Biochemist: The target is bacterial uL18, a protein of the large ribosomal subunit.

Its sequence, possibly a single domain, is: MKTSRRESTRRRHSRVRRKVLGTSERPRLAVFRSNQHIYVQLIDDTQHHTLASASTVESDLKADLDTGANCNASAHVGKLIAERSIEKGIKRVVFDRGGNLYHGRVKALADAAREAGLEF

The starting minibinder, 79 residues long, is: SLYEEIALRERIIQLVLEALAVLKAGPDPEANRERAREYLLAINRGFREYNERFGRELEFSPKEEKRYEKVLRIVFANQ

In silico complex, binder last:
């Protein structure tokens, strides 16, 4: 999907807006997407520490998924990371889509995480 | 420009190769994974820059995709 030319130009000129950082109180939920799978990490950038992670390659999800490559799989990952985050007492996060457009699998992950209780 | 797009693409590919190298660099797999995570974050910033500058998502060749997936699978090995 193409970003509008005006939006692309603005983003090229602003480095400050591109830095997404998390803290201990509001960690960063970083998304990594491949052709076959989707992965997330919940990161405390002040301590360079990953607090939790989830992905479509985990045995915890394999029984429920035919493939790691679709929106349903991404929603399962979103729910799982939200549950793991809340178990650690963390409800508020900073969503970091990385270099992935906010639609399709990434949006499905985000929507499911919100439905499961994460705030961002 | 085409030169800038090719240069950014090559830089991102190089980061993937470097991540693979650090995953093998020392005797402690967890320390190796920690270092590779820094490369994964840099790769993500590269993808974002590519998308923002050129209006499309970077697409890897099949070989490049396999390497990237390998980094991801090792770093995200179940905890």

Where is the site?

Structural biologist: The binder's second and third helices lie against the target's sheet, around Phe32 and Tyr39, and its loops at Ser34 to His37 and Arg97 to Leu101. Every structure and outcome here is computed; nothing is measured.

Biochemist: Would F76R make the binder better?

Structural biologist: Probably not; it looks far worse. In helix 3, Phe76 rests against target Phe32, Tyr39, Val40, Gln41 and Ser53. With arginine, no reliable pose emerges, suggesting that this partly aromatic patch accommodates the charge poorly.

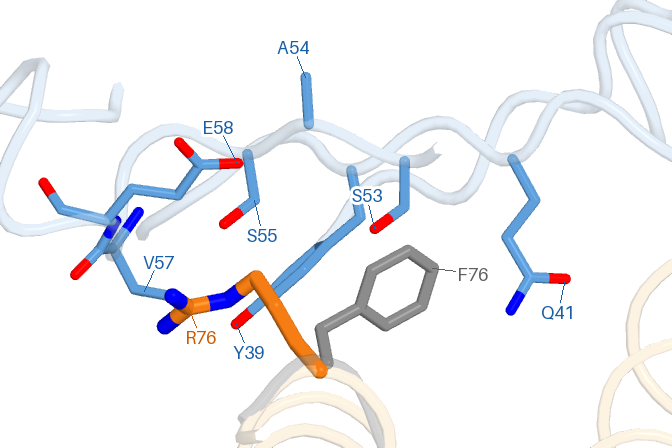
F76R overlaid on the earlier pose, with the old side chain gray, the new orange, and target residues, including Tyr39, Gln41 and Ser53, blue. In every panel, a dashed line is a polar contact in that particular model; the description keeps to bonds found in a majority of the models.

Biochemist: Which way does binding move with R48S?

Structural biologist: Upward: predicted binding improves, and Ser48 is kept. In helix 2, Arg48 hydrogen-bonds to the target's Gly98 backbone but sits near its Arg97. Serine bonds to the neighboring Gly99 backbone instead, probably sparing the binder that repulsion.

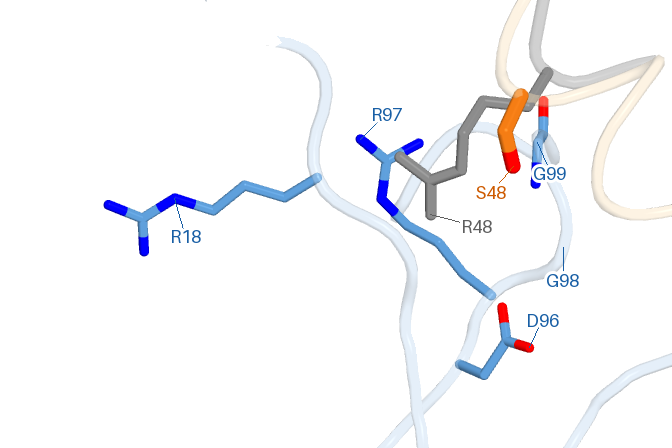
R48S beside target Arg97, Gly98 and Gly99.

Biochemist: Does F47K undermine what the running best does well?

Structural biologist: No, it is predicted to build on it, so Lys47 carries forward. This helix 2 position trades packing against target Gly99 for a hydrogen bond to Asn100. A flexible donor seems to suit that polar loop better than a ring.

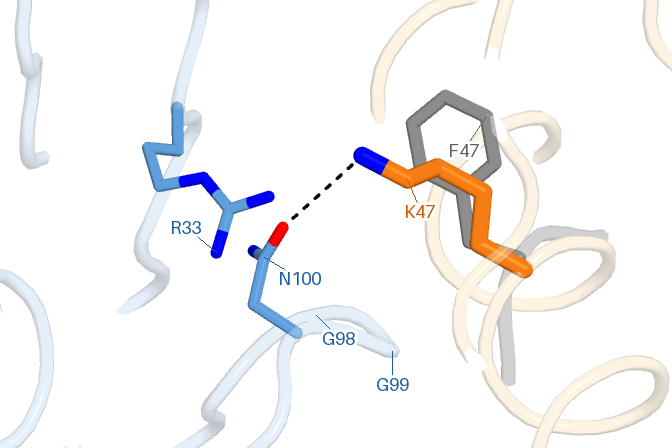
F47K beside target Gly99 and Asn100.

Biochemist: Would K24E improve the binder?

Structural biologist: Probably not; it looks unchanged. Neither residue at this helix 1 position keeps contact with the target. A tie, like a loss, leaves the running best as it is.

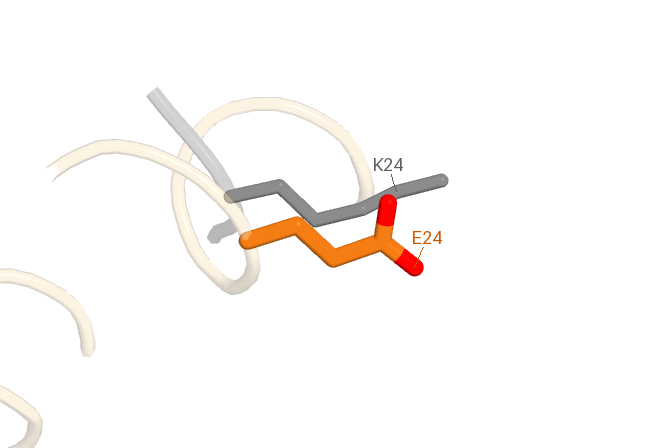
K24E, with no target residue near enough to draw.

Biochemist: In which direction does R73Q shift binding?

Structural biologist: Neither, in the prediction. Both side chains only graze target His37, Tyr39 and Val57 from helix 3. Binder Glu57 loses its hydrogen bond to the target's Leu101 backbone, at no apparent cost.

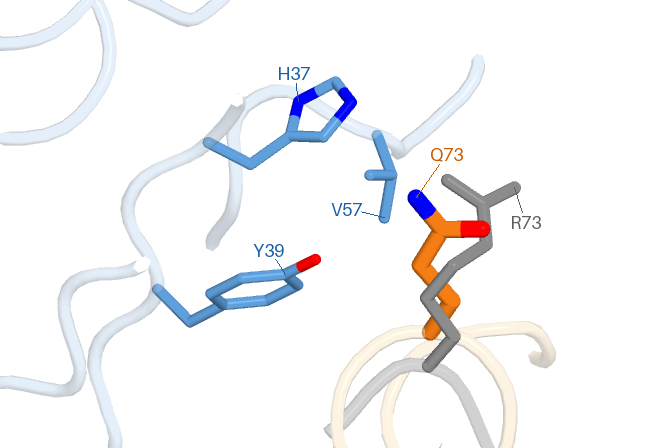
R73Q near target His37, Tyr39 and Val57.

Biochemist: Does E52R undermine the running best?

Structural biologist: No, it is expected to keep pace. Helix 2 loses Glu52's salt bridge to target Arg17, and the new arginine finds no stable partner. Binder Arg73 gains a hydrogen bond to target His37, which may compensate.

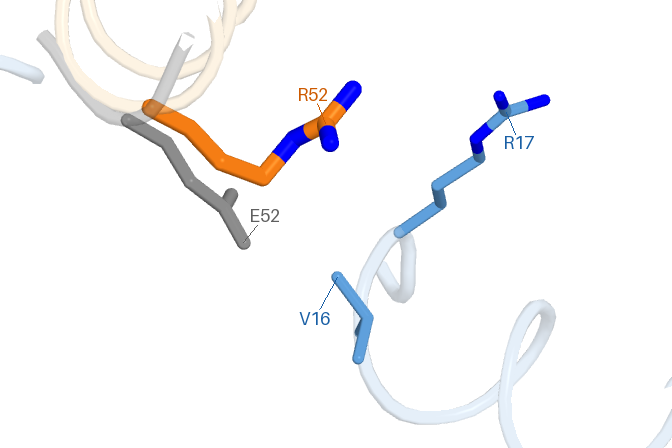
E52R near target Val16 and Arg17.

Biochemist: Would L40I make a better design?

Structural biologist: Probably not; it looks about the same. Either isomer packs from helix 2 against target Phe32, so the hydrophobic contact apparently tolerates different branching.

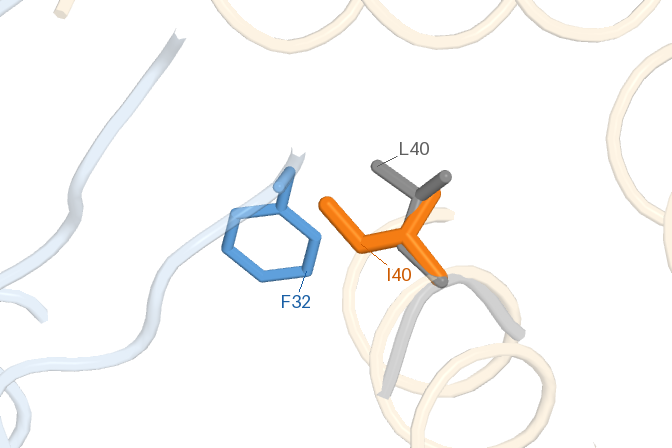
L40I beside target Phe32.

Biochemist: Which way does N51L take binding?

Structural biologist: Upward, by prediction, and Leu51 joins the running best. Asn51, in helix 2, merely brushes target Arg97, Gly99 and Leu101. Leucine settles against Leu101, plausibly burying nonpolar surface. Binder Arg73 also bonds to target His37, though that happens in tied designs too.

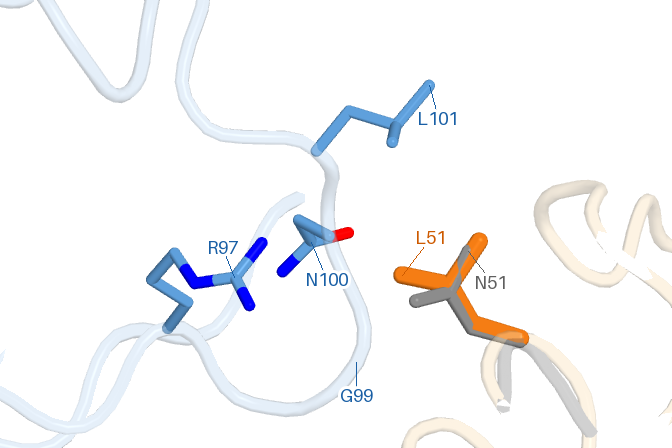
N51L near target Gly99 and Leu101, with the old binder overlaid on the new pose.

Biochemist: Does E65Q undercut the running best?

Structural biologist: Yes, modelled binding weakens. Glu65, in helix 3, touches target Asn35 and hydrogen-bonds to its backbone, while glutamine hardly engages that loop. Binder Glu69 also loses its bonds to target Ser34 and Tyr39, and binder Lys47 its bond to Asn100. The carboxylate may help seat the helix.

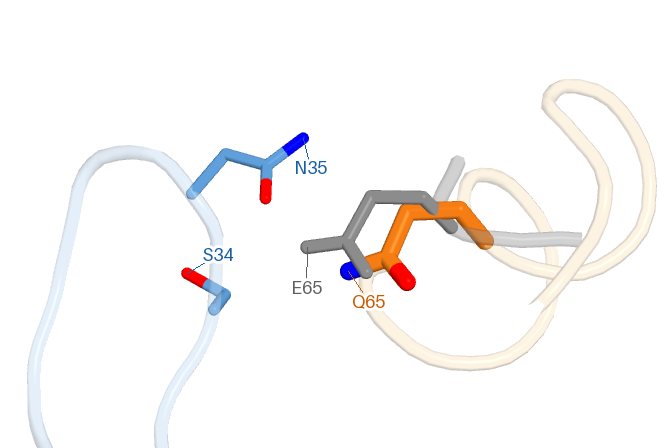
E65Q beside target Ser34 and Asn35.

Biochemist: Would Y3A help?

Structural biologist: Probably not; it looks unchanged. Neither tyrosine nor alanine holds a target contact from this end of helix 1.

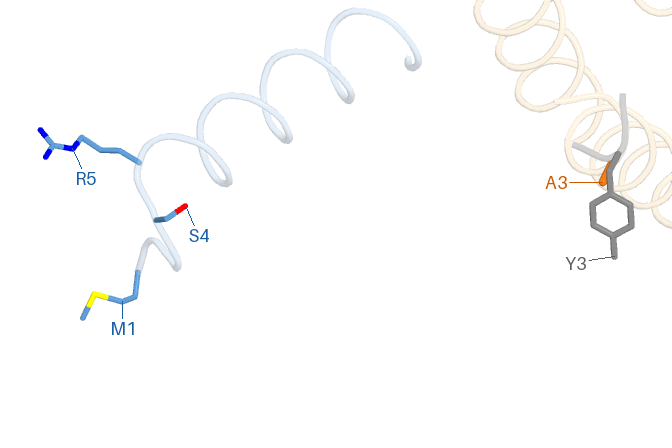
Y3A near target Met1, Ser4 and Arg5.

Biochemist: Where does binding go with Y68M?

Structural biologist: Downward: computed binding deteriorates. Tyr68, in helix 3, only skims target Phe32 and Arg33, and methionine makes no lasting contact. Yet binder Lys47 loses its bond to target Asn100, and binder Leu41 leaves Phe32, so the ring may support the interface indirectly.

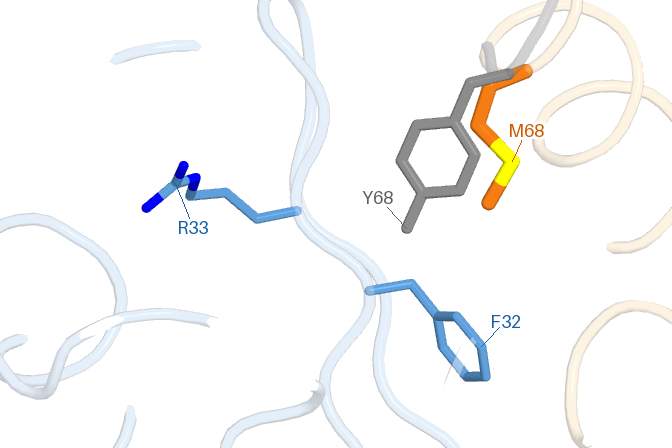
Y68M near target Phe32 and Arg33.

Biochemist: Does E65V undermine the running best?

Structural biologist: Yes, severely, in the prediction. Valine's side chain cannot hydrogen-bond to target Asn35 and only grazes Phe32. The pose shifts: helix 3 gains some packing, but binder Arg37 leaves target Gln41, and binder Leu40 and Leu41 leave Phe32. Glu65 again looks like an anchor.

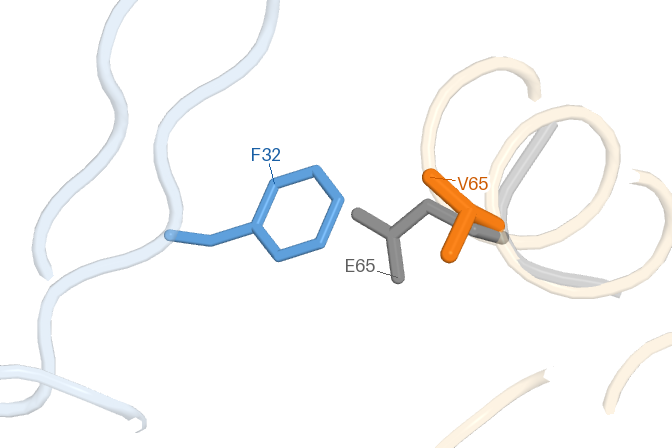
E65V near target Phe32, with the old binder overlaid on the new pose.

Biochemist: Would E69R make the binder better?

Structural biologist: Probably not; it looks much worse. From helix 3, Glu69 hydrogen-bonds to target Ser34 and Tyr39, whereas arginine just leans on Ser34 and Gln36. Those two hydroxyls seem to need an acceptor, which arginine's side chain cannot supply.

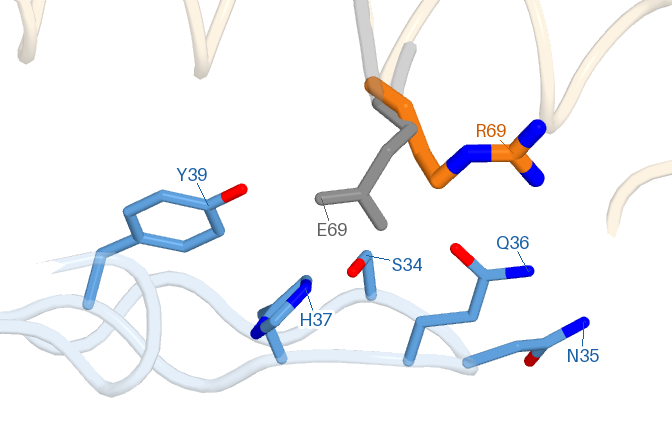
E69R beside target Ser34, Gln36 and Tyr39.

Biochemist: Does E49D send binding up or down?

Structural biologist: Neither, as modelled. This helix 2 side chain shortens but keeps its charge, and has no consistent target partner either way.

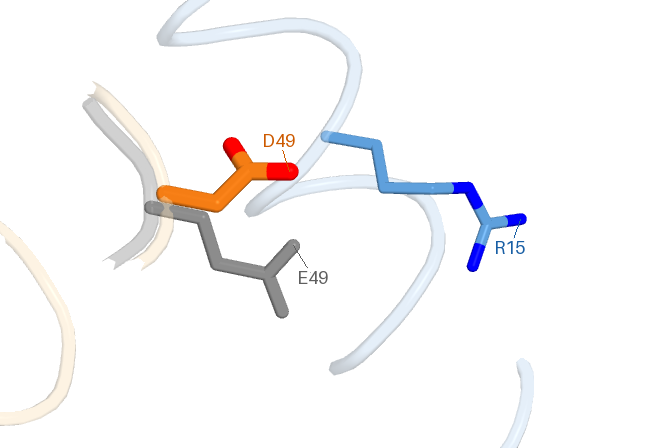
E49D near target Arg15.

Biochemist: Does L40E compromise the running best?

Structural biologist: Yes, predicted binding falls sharply. Glutamate still meets target Phe32 and adds a hydrogen bond to Gln41, but binder Lys47 and Ser48 lose their bonds to the target loop. Partly burying a charge is probably costly where leucine and isoleucine both fit.

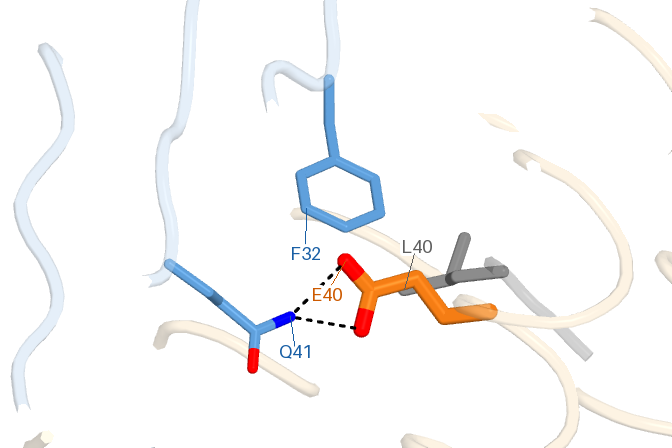
L40E beside target Phe32 and Gln41.

Biochemist: Would N44W be an improvement?

Structural biologist: Probably not; it looks far worse. Asn44, in helix 2, bonds to the target's Val31 backbone and nestles against Phe32 and Gly98. Tryptophan retains these and reaches target Arg28, Ala30 and Asp96. However, binder Lys47 and Ser48 lose their hydrogen bonds, and binder Leu41 its contact with Phe32, suggesting that the bulk displaces its neighbors.

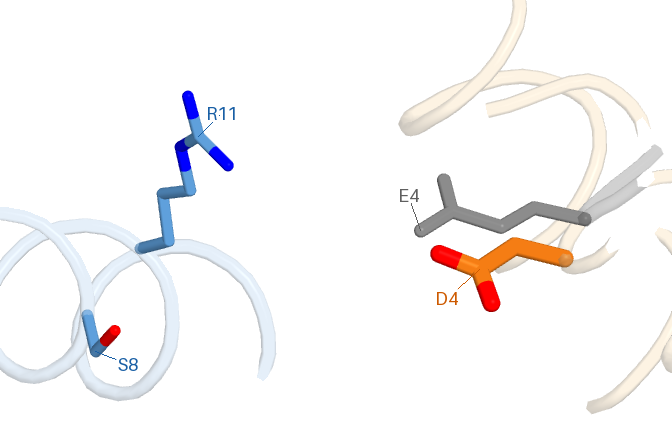
N44W among target Arg28, Val31, Phe32 and Gly98.

Biochemist: Before moving on, which way does E4D move binding?

Structural biologist: Neither way, by prediction. In the order of designs, this one comes just before N44W, against the same running best. Neither acid engages the target steadily from helix 1.

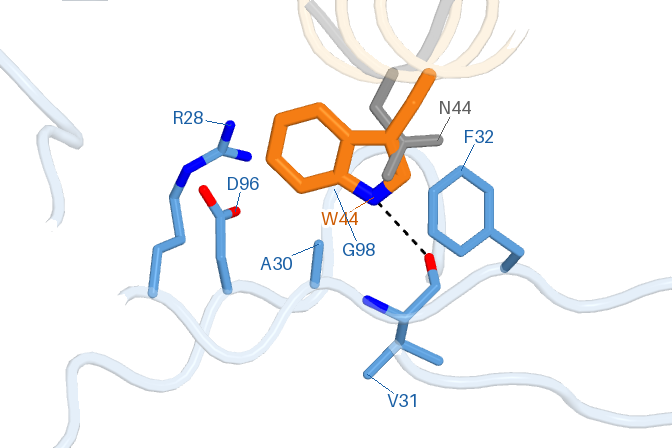
E4D near target Ser8 and Arg11.

Biochemist: Does K47Y undermine the running best?

Structural biologist: Yes, binding is expected to weaken. Tyrosine rests on target Gly99, as the original phenylalanine does, and the bond to Asn100 disappears, along with binder Glu57's packing there. Both rings fare worse than lysine, supporting the value of that hydrogen bond.

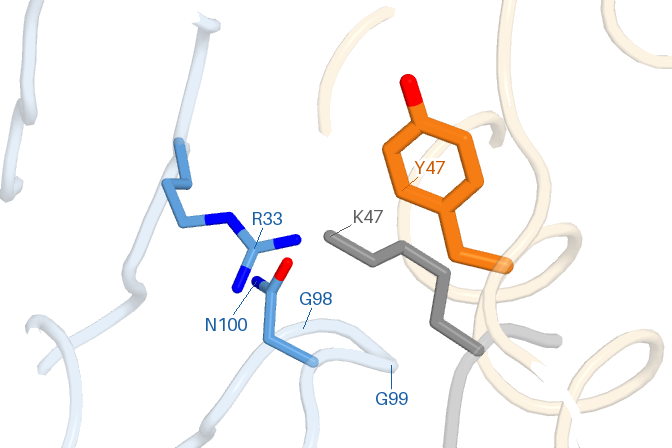
K47Y beside target Gly99 and Asn100.

Biochemist: Which design is best overall?

Structural biologist: R48S+F47K+N51L, which has a confidently modelled interface and is predicted to bind far better than the start.

Its sequence is: SLYEEIALRERIIQLVLEALAVLKAGPDPEANRERAREYLLAINRGKSEYLERFGRELEFSPKEEKRYEKVLRIVFANQ

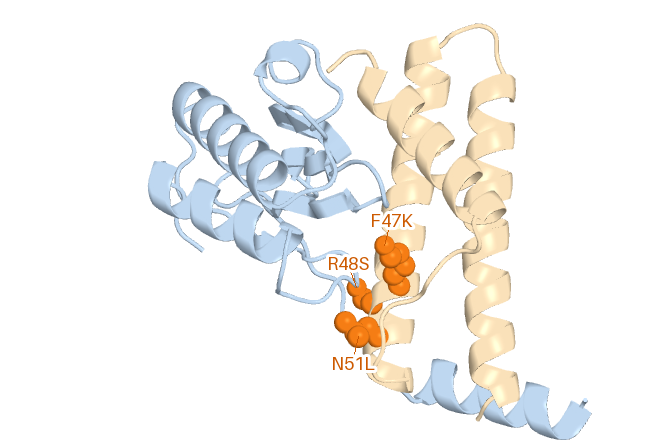
The final complex, with the target pale blue, the binder pale orange and the R48S+F47K+N51L side chains as orange spheres.

Biochemist: What does this target want from a binder?

Structural biologist: The predictions favor a hydrophobic center with well-placed hydrogen bonds around it. Binder Leu40, Leu41, Leu72 and Phe76 cover the target's sheet around Phe32, while Leu51 meets target Leu101. Tyr68 is favored despite its light contact.

They also favor acidic binder residues nearby: Glu65 for the target's Asn35 backbone and Glu69 for its Ser34 and Tyr39. Binder Glu57 pairs with target Arg33, though no mutation tests it. Along helix 2, compact Asn44 and Ser48 bond to the target backbone, and Lys47 reaches target Asn100.

On the binder, the predictions disfavor charge in place of Leu40 or Phe76, arginine at 48 or 69, aromatic rings at 44 or 47, and loss of the acid at 65. Extra contacts seem to be worth little when they cost the neighboring hydrogen bonds.